The target, a putative bacterial (3R)-hydroxymyristoyl-acyl-carrier-protein dehydratase, has the sequence MPLDRDWIAQRIPHAGAMCLLDRVLTWDAGRLRCVAVSHLSPGNPLRAGGRLSVVCGIEYAAQATAVHGALRSAGEGEAPRSGFLVSVRDVEFHVRRLDTLDGDLVVEVECLTGDGNDALYRFRLLAADGRELLTGRLAVRLDAEAGEGGVKP

The starting design, a 65-residue minibinder, has the sequence MQEFIYEDKDFTVHVIFDPEKGRLDVETKSKGDLASIRIFKKDGKNYLRIYFKKSKKLLVIELKF

Here is the predicted structure of the unmutated complex.
Amino acid sequence: MPLDRDWIAQRIPHAGAMCLLDRVLTWDAGRLRCVAVSHLSPGNPLRAGGRLSVVCGIEYAAQATAVHGALRSAGEGEAPRSGFLVSVRDVEFHVRRLDTLDGDLVVEVECLTGDGNDALYRFRLLAADGRELLTGRLAVRLDAEAGEGGVKP
Amino acid sequence: MQEFIYEDKDFTVHVIFDPEKGRLDVETKSKGDLASIRIFKKDGKNYLRIYFKKSKKLLVIELKF
Repeated sequence: MPLDRDWIAQRIPHAGAMCLLDRVLTWDAGRLRCVAVSHLSPGNPLRAGGRLSVVCGIEYAAQATAVHGALRSAGEGEAPRSGFLVSVRDVEFHVRRLDTLDGDLVVEVECLTGDGNDALYRFRLLAADGRELLTGRLAVRLDAEAGEGGVKP
Repeated sequence: MQEFIYEDKDFTVHVIFDPEKGRLDVETKSKGDLASIRIFKKDGKNYLRIYFKKSKKLLVIELKF
């Protein structure tokens, strides 16, 4: 079963061009690795001044945790729950822009702890050749209300 | 290096953004409130948005390289 962009877009609250991920490569209960190509798109909604800043990679990672949460919920026979980003810690980056990369962007997330409505993830964004671009930790809060996700404007 | 500190009776926010060393840290503390964090674009710039759900306080910080 291909877990492609259409599948992802139906499982996360990000619509249209804000669905930043392209497909899931591998996953299990603790980890997910996926690929994005949207960093190469001039129409990426996070581009500012024609550039996609490396800090926008945090949104990529957040979407990857949402996908991982959706896959875990489905595998356990549970209804999917929405979430939002509540903590961003220990971020290190080694490039300033993501839009200048050659090739796909690899996004990896690993769940370190999950307790009730909270999950702590380690994340990595990699170039196609394995070079680390952005790493860090983020926490997401899973909302028990039906389908409500993300931060409201 | 950019450092943003906000503190009142209900919560604290400490942001460190060091593009020369390649570091970002966003720490929030609050009593019974929950921070929601986003990176977004507005007017050709990227911002860090921190929204406290119960107090309805919104902090918007430009991440300058």

The site centers on the target's strand residues F84 to F93, together with helical V55, C56, I58 and E59 and a loop beginning at P45. The binder's third and fourth strands form backbone hydrogen bonds with this strand region. All structures and effects reported here are computed, not measured. Each step modifies the working design, the best so far, and is compared with it.

The first step changes F to H at position 17, P to R at position 19 and L to A at position 24. Binder F17 rests on target V55 and F93, P19 grazes target F93 and R96, and L24 packs against target V91 while pairing with its backbone. There is reason to expect that binding becomes neither stronger nor weaker, so the working design stands. H17 and A24 preserve their predecessors' contacts, suggesting that smaller side chains suffice there, while R19 approaches the like-charged target R96.

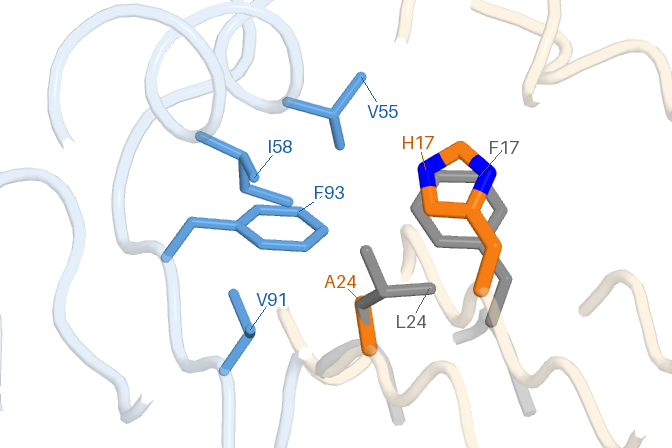
L to A at position 24 and F to H at position 17 near target V55, V91 and F93, with old side chains gray, new ones orange and target residues blue. Each close-up shows one of several predicted models, with close polar atoms joined by dashes; the text counts only contacts that most of the models share.

Step two changes L to W at position 24, against target V91, and K to N at position 41, where the lysine lies along target L46, R47 and A48. The predicted outcome is a large loss, and both changes are dropped. W24 reaches target V55 and I58, and N41 hydrogen-bonds to the backbone of target L46, but binder D25 loses its salt bridge to target R89. The bulky indole may disturb the neighboring strand contacts.

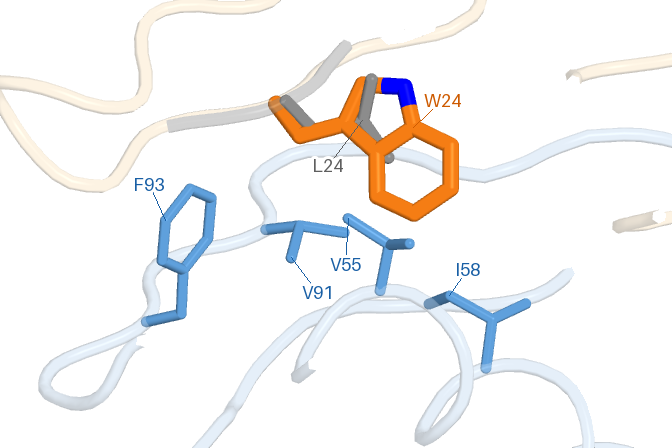
L to W at position 24, with target V55, I58, V91 and F93.

Step three changes R to P at position 23, S to T at position 36 and L to F at position 63. Binder R23 brushes target V91 and F93, S36 brushes target F84 and L85, and L63 contacts target V55. In short, binding is likely much worse, and the variant is discarded. It has no reliably modelled position on the target. Proline lacks an amide hydrogen and distorts strands, making it a plausible culprit.

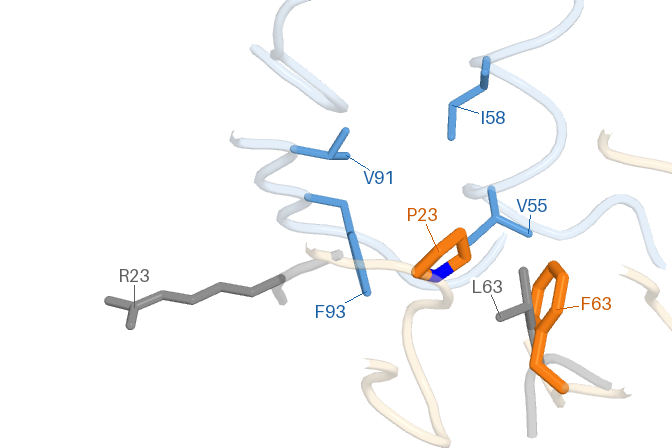
R to P at position 23 and L to F at position 63, overlaid on the earlier pose near target V55 and F93.

Step four changes D to S at position 25, I to K at position 39 and Y to F at position 51. Binder D25 forms a salt bridge with target R89, I39 nestles among target V55, C56, I58 and E59, and Y51 has no consistent partner. By the model's reckoning, this is a far weaker binder, and it is set aside. Its placement is uncertain. Losing the salt bridge or putting a charge into a largely nonpolar patch could each be responsible.

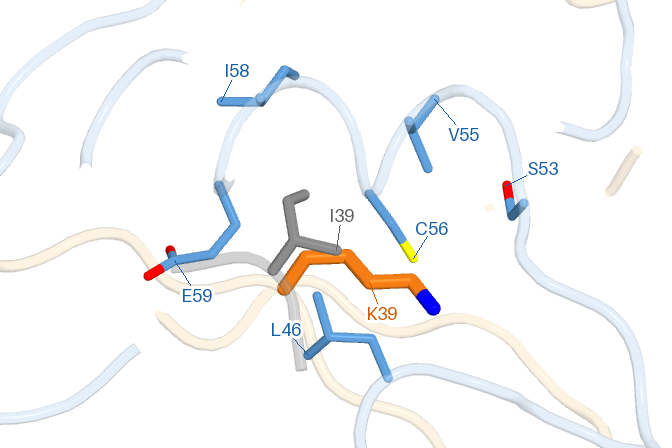
I to K at position 39, with target V55, C56, I58 and E59.

Step five changes G to I at position 22 and D to R at position 25. The glycine pairs with the backbone of target F93, and the aspartate engages target R89 and the backbone of D90. Binding is expected to weaken greatly, so neither change is kept. No dependable complex emerges. R25 would face a like charge, and a branched side chain may not fit where glycine sits.

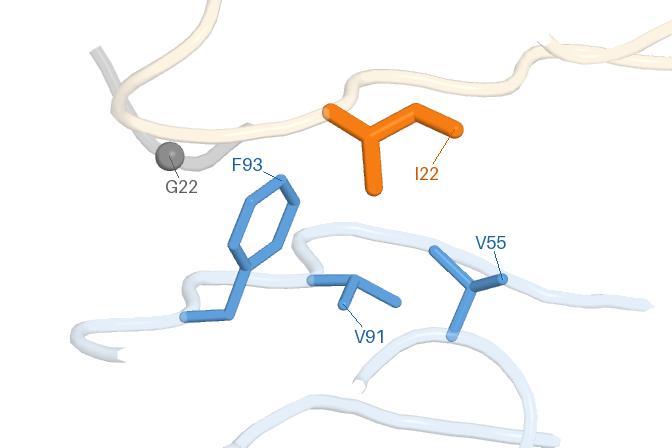
G to I at position 22, overlaid on the earlier pose near target V91 and F93.

Step six changes R to H at position 38, N to K at position 46 and L to R at position 63. These binder residues respectively form a salt bridge with target E59, hydrogen-bond to the backbone of target L46 and touch target V55. Against the working design, the computed result is a heavy loss, and the variant is abandoned. The model cannot place it with confidence. Histidine probably replaces the salt bridge poorly, and R63 would bring charge to a nonpolar contact.

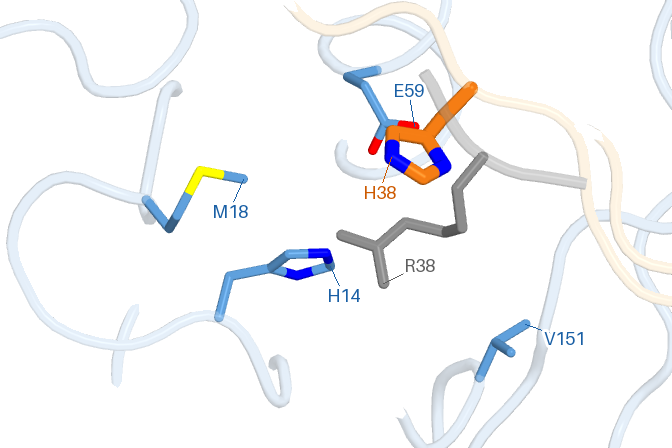
R to H at position 38, overlaid on the earlier pose near target M18 and E59.

Step seven changes G to M at position 22, opposite target F93, and I to A at position 39, in the patch from target V55 to E59. The short version is likely worse binding, leaving the working design in place. M22 keeps the backbone pairing and adds packing on target F93, but A39 touches only target V55. Alanine probably underfills the patch, although the methionine may share the blame.

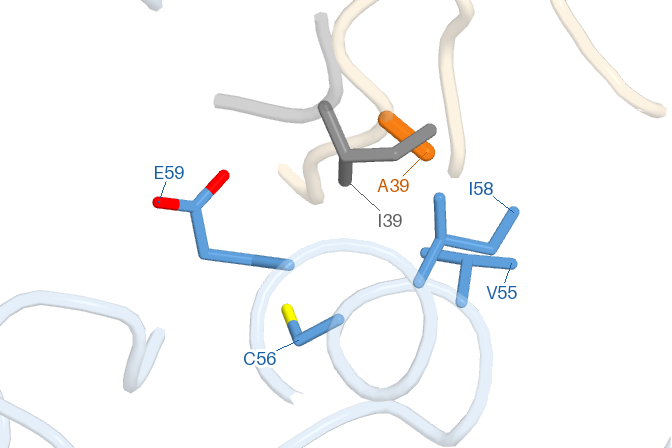
I to A at position 39, with target V55, C56, I58 and E59.

Step eight changes P to K at position 19, E to K at position 27 and L to M at position 34. Binder P19 skims target F93 and R96, E27 lies against target R89, and L34 against target F84. The model rates the variant about equal to the working design, which is retained. K19 remains peripheral, K27 still packs on target R89 despite their like charges, and M34 extends to target V86 and R141. These positions seem tolerant, though opposing effects could cancel.

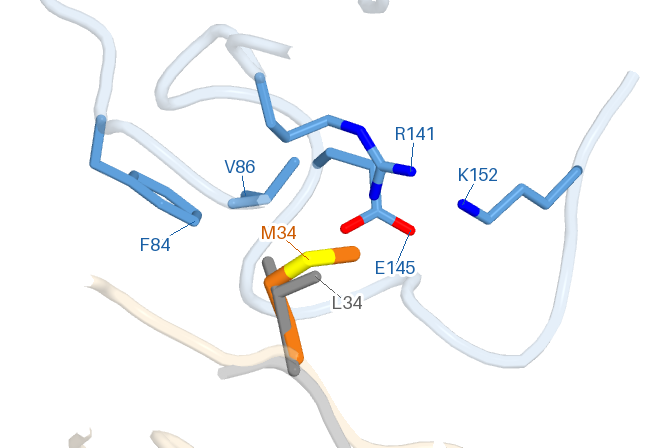
L to M at position 34, with target F84, V86 and R141.

Step nine changes F to L at position 17, which contacts target V55 and F93, and F to N at position 65, which contacts target V54, F93 and R96. There is reason to expect little difference in binding, and the changes are not adopted. L17 retains only target F93, while N65 hydrogen-bonds to target S53 and the backbone of R96. Polar bonds apparently can substitute for aromatic packing at the binder's terminus.

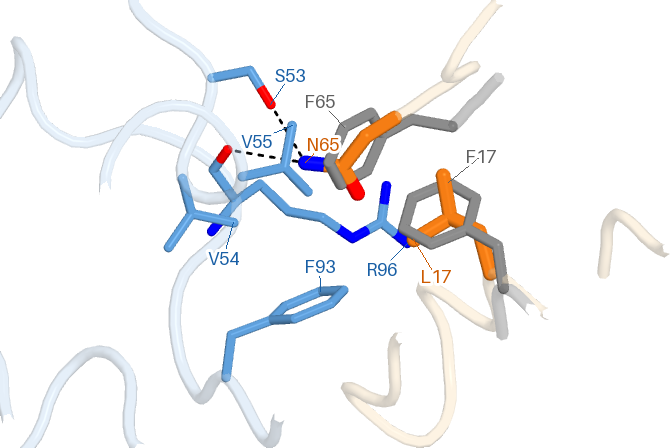
F to N at position 65 and F to L at position 17, with target S53, V55, F93 and R96.

Step ten changes P to W at position 19, L to R at position 24 and F to M at position 65. Binder P19 lies at the fringe of target F93 and R96, both of which F65 contacts, and L24 sits on target V91. The predicted outcome is a severe loss, and the variant goes no further. Its binding arrangement is unresolved. A long, charged residue beside target V91 is the likeliest cause, since the other two positions have tolerated substitutions.

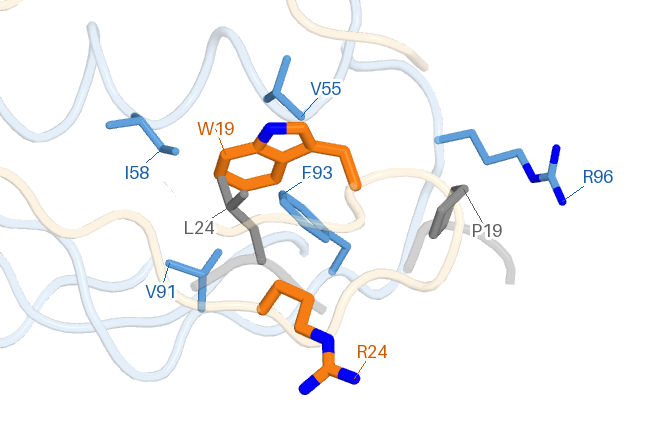
L to R at position 24 and P to W at position 19, with target V91, F93 and R96.

Step eleven changes D to K at position 18, L to Y at position 24 and D to E at position 25. Binder D18 hardly reaches target F93, whereas L24 and D25 engage target V91 and R89 respectively. In brief, binding is likely far worse, and all three are rejected. K18 makes no lasting contact, Y24 adds target I58, and E25 loses the salt bridge while staying near the acidic target D90. Bulk at position 24 may again be at fault, or the salt bridge may require aspartate's shorter reach.

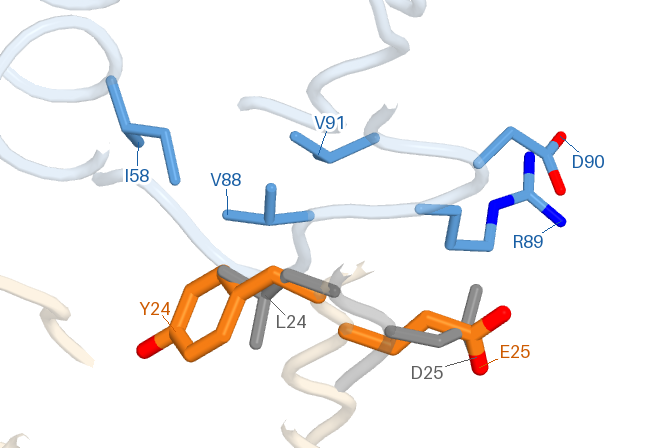
L to Y at position 24 and D to E at position 25, with target I58, R89, D90 and V91.

Step twelve changes G to S at position 22, I to V at position 39 and K to L at position 53. The original residues meet target F93, the target's V55 to E59 patch and target F84 respectively. By the model's reckoning, the variant binds more weakly, so it is passed over. S22 adds a hydrogen bond to the backbone of target F93, V39 keeps most of isoleucine's contacts, and L53 still touches target F84. These contacts do not readily explain the decline.

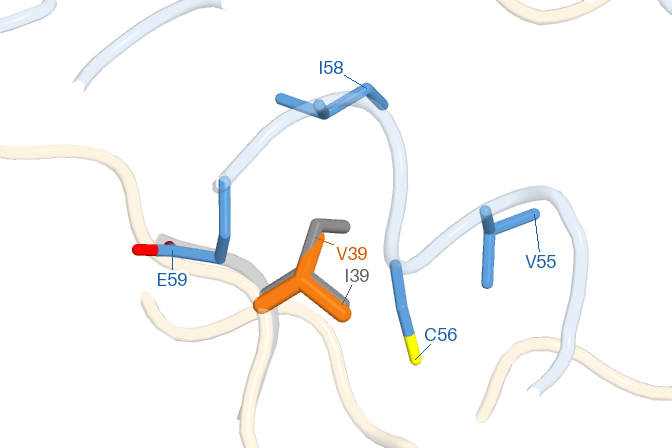
I to V at position 39, with target V55, C56, I58 and E59.

Step thirteen changes S to N at position 36, in marginal contact with target F84 and L85, and N to H at position 46, bonded to the backbone of target L46. Binding is expected to strengthen, and this variant becomes the working design. N36 packs on target F84 and hydrogen-bonds to the backbones of target L85 and K152. H46 preserves the bond to target L46 while settling against A48, S53 and C56. Both seem to add packing while remaining polar, and neither can be credited alone.

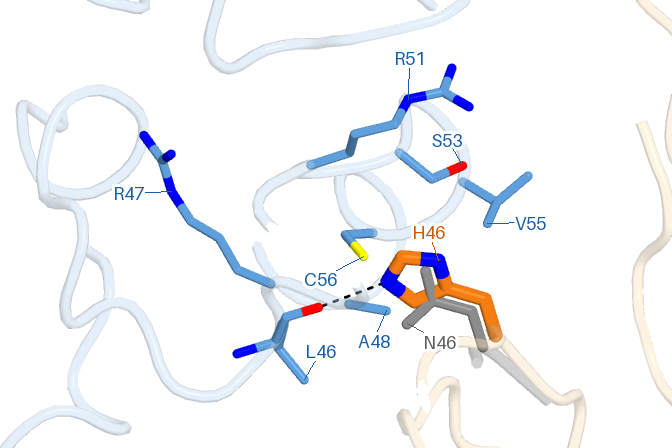
N to H at position 46, with target L46, A48, S53 and C56.

Step fourteen changes A to P at position 35, K to A at position 41 and F to E at position 65. Binder A35 grazes target F84 to V86, K41 now lies along target P45 to R47, and F65 covers target V54, V55, F93 and R96. The computed outcome is a gain, and all three changes are carried forward. P35 stays marginal, A41 contacts target L46 and A48, and E65 forms a salt bridge with target R51 and a hydrogen bond with S53. The charge pairing may help, as may removing a lysine near target R47 or stiffening the binder's loop with proline.

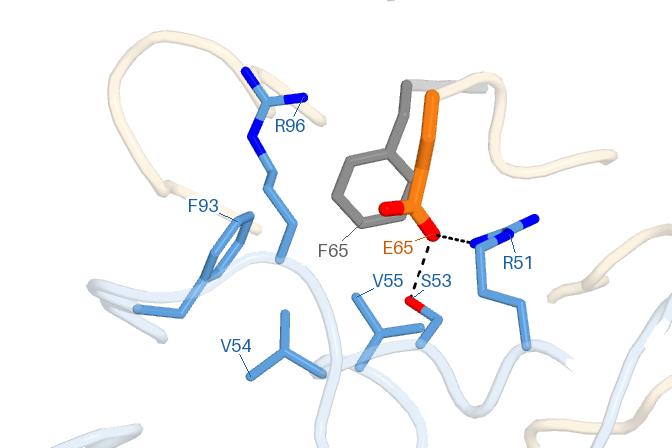
F to E at position 65, with target R51, S53, F93 and R96.

Step fifteen changes D to G at position 8, T to V at position 28 and K to V at position 53. Binder D8 has no regular target contact, T28 just reaches target V86, and K53 now forms a salt bridge with target E148. The short version is likely no change in binding, so the working design remains. G8 and V28 engage the target no more than before, while V53 packs on target F84, perhaps compensating for the lost salt bridge.

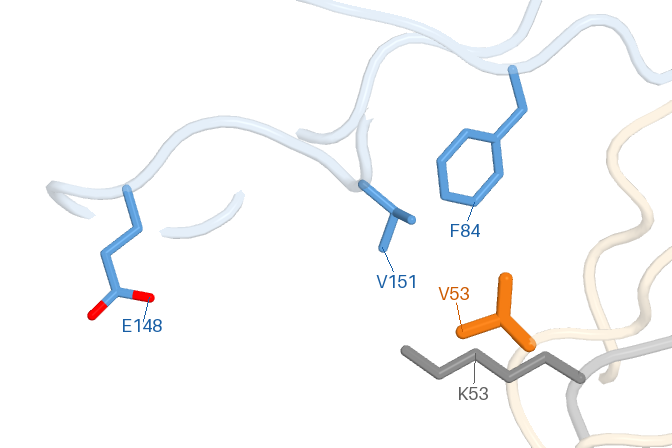
K to V at position 53, with target F84, E148 and V151.

Step sixteen changes P to A at position 19, K to V at position 53 and E to Q at position 65. The backbone of binder P19 now hydrogen-bonds to target R96, K53 pairs with target E148, and E65 engages target R51 and S53. The model judges the variant about as good as the working design, which it does not replace. A19 scarcely contacts the target, V53 again finds target F84, and Q65 keeps only the bond to target S53. Neither salt bridge appears essential.

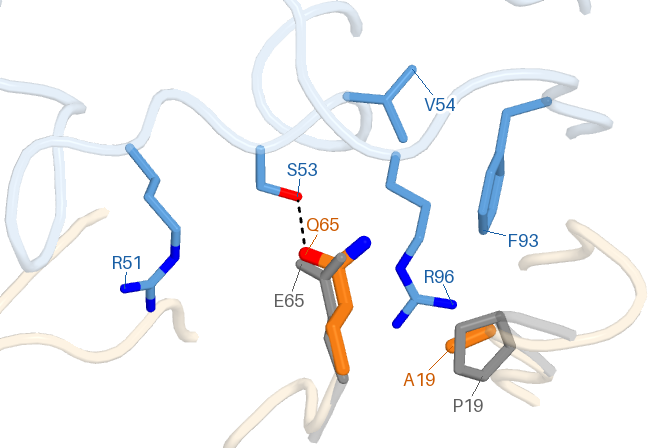
E to Q at position 65 and P to A at position 19, with target R51, S53 and R96.

Step seventeen changes I to V at position 50, which has no stable target contact, and E to Q at position 65, which engages target R51 and S53. There is reason to expect essentially unchanged binding, and the working design is kept. V50 also lacks a partner, while Q65 hydrogen-bonds to target S53 and the backbone of R96. The charge at position 65 is therefore unlikely to explain the earlier predicted gain by itself.

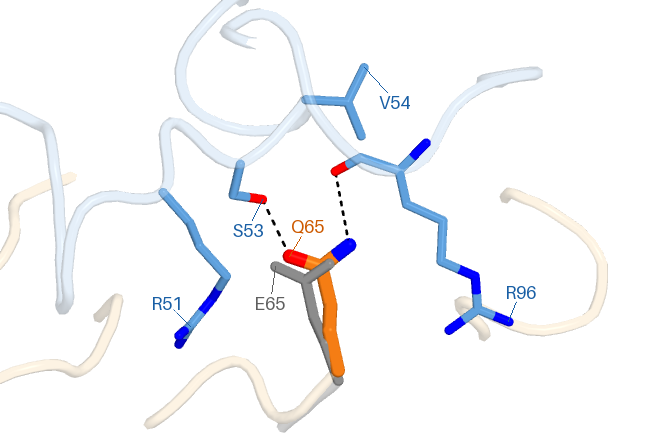
E to Q at position 65, with target R51, S53, V54 and R96.

The best design overall comes from step fourteen and carries P35, N36, A41, H46 and E65. It has a confidently modelled interface and is predicted to bind far better than the starting design. Its sequence is MQEFIYEDKDFTVHVIFDPEKGRLDVETKSKGDLPNIRIFAKDGKHYLRIYFKKSKKLLVIELKE

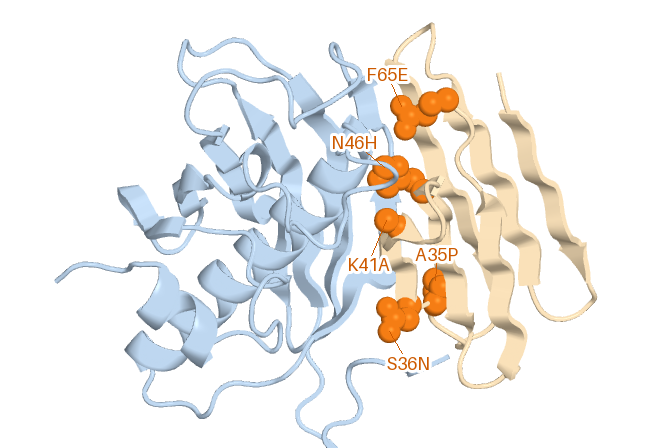
The final complex, with the target pale blue, the binder pale orange and side chains that differ from the start as orange spheres.

The predictions favor a binder that preserves backbone pairing from positions 22, 24, 26 and 37 to target F93, V91, V88 and L85. Around this core they favor glycine at 22, leucine or alanine at 24, aspartate at 25 facing target R89, and isoleucine at 39 against the target's helix. Binder R38 and L63 are also worth keeping opposite target E59 and V55. The predicted gains lie around the edges, with asparagine at 36 and histidine at 46 as one group, and proline at 35, alanine at 41 and glutamate at 65 as another, although glutamine serves about equally at 65. Binder positions 17, 19, 27, 34 and 53 appear more permissive. Because changes always come in combination, individual assignments remain inferences, but the predictions argue against bulky or charged residues at 24, a smaller or charged residue at 39, replacing G22 or D25, and proline within the binder's third strand.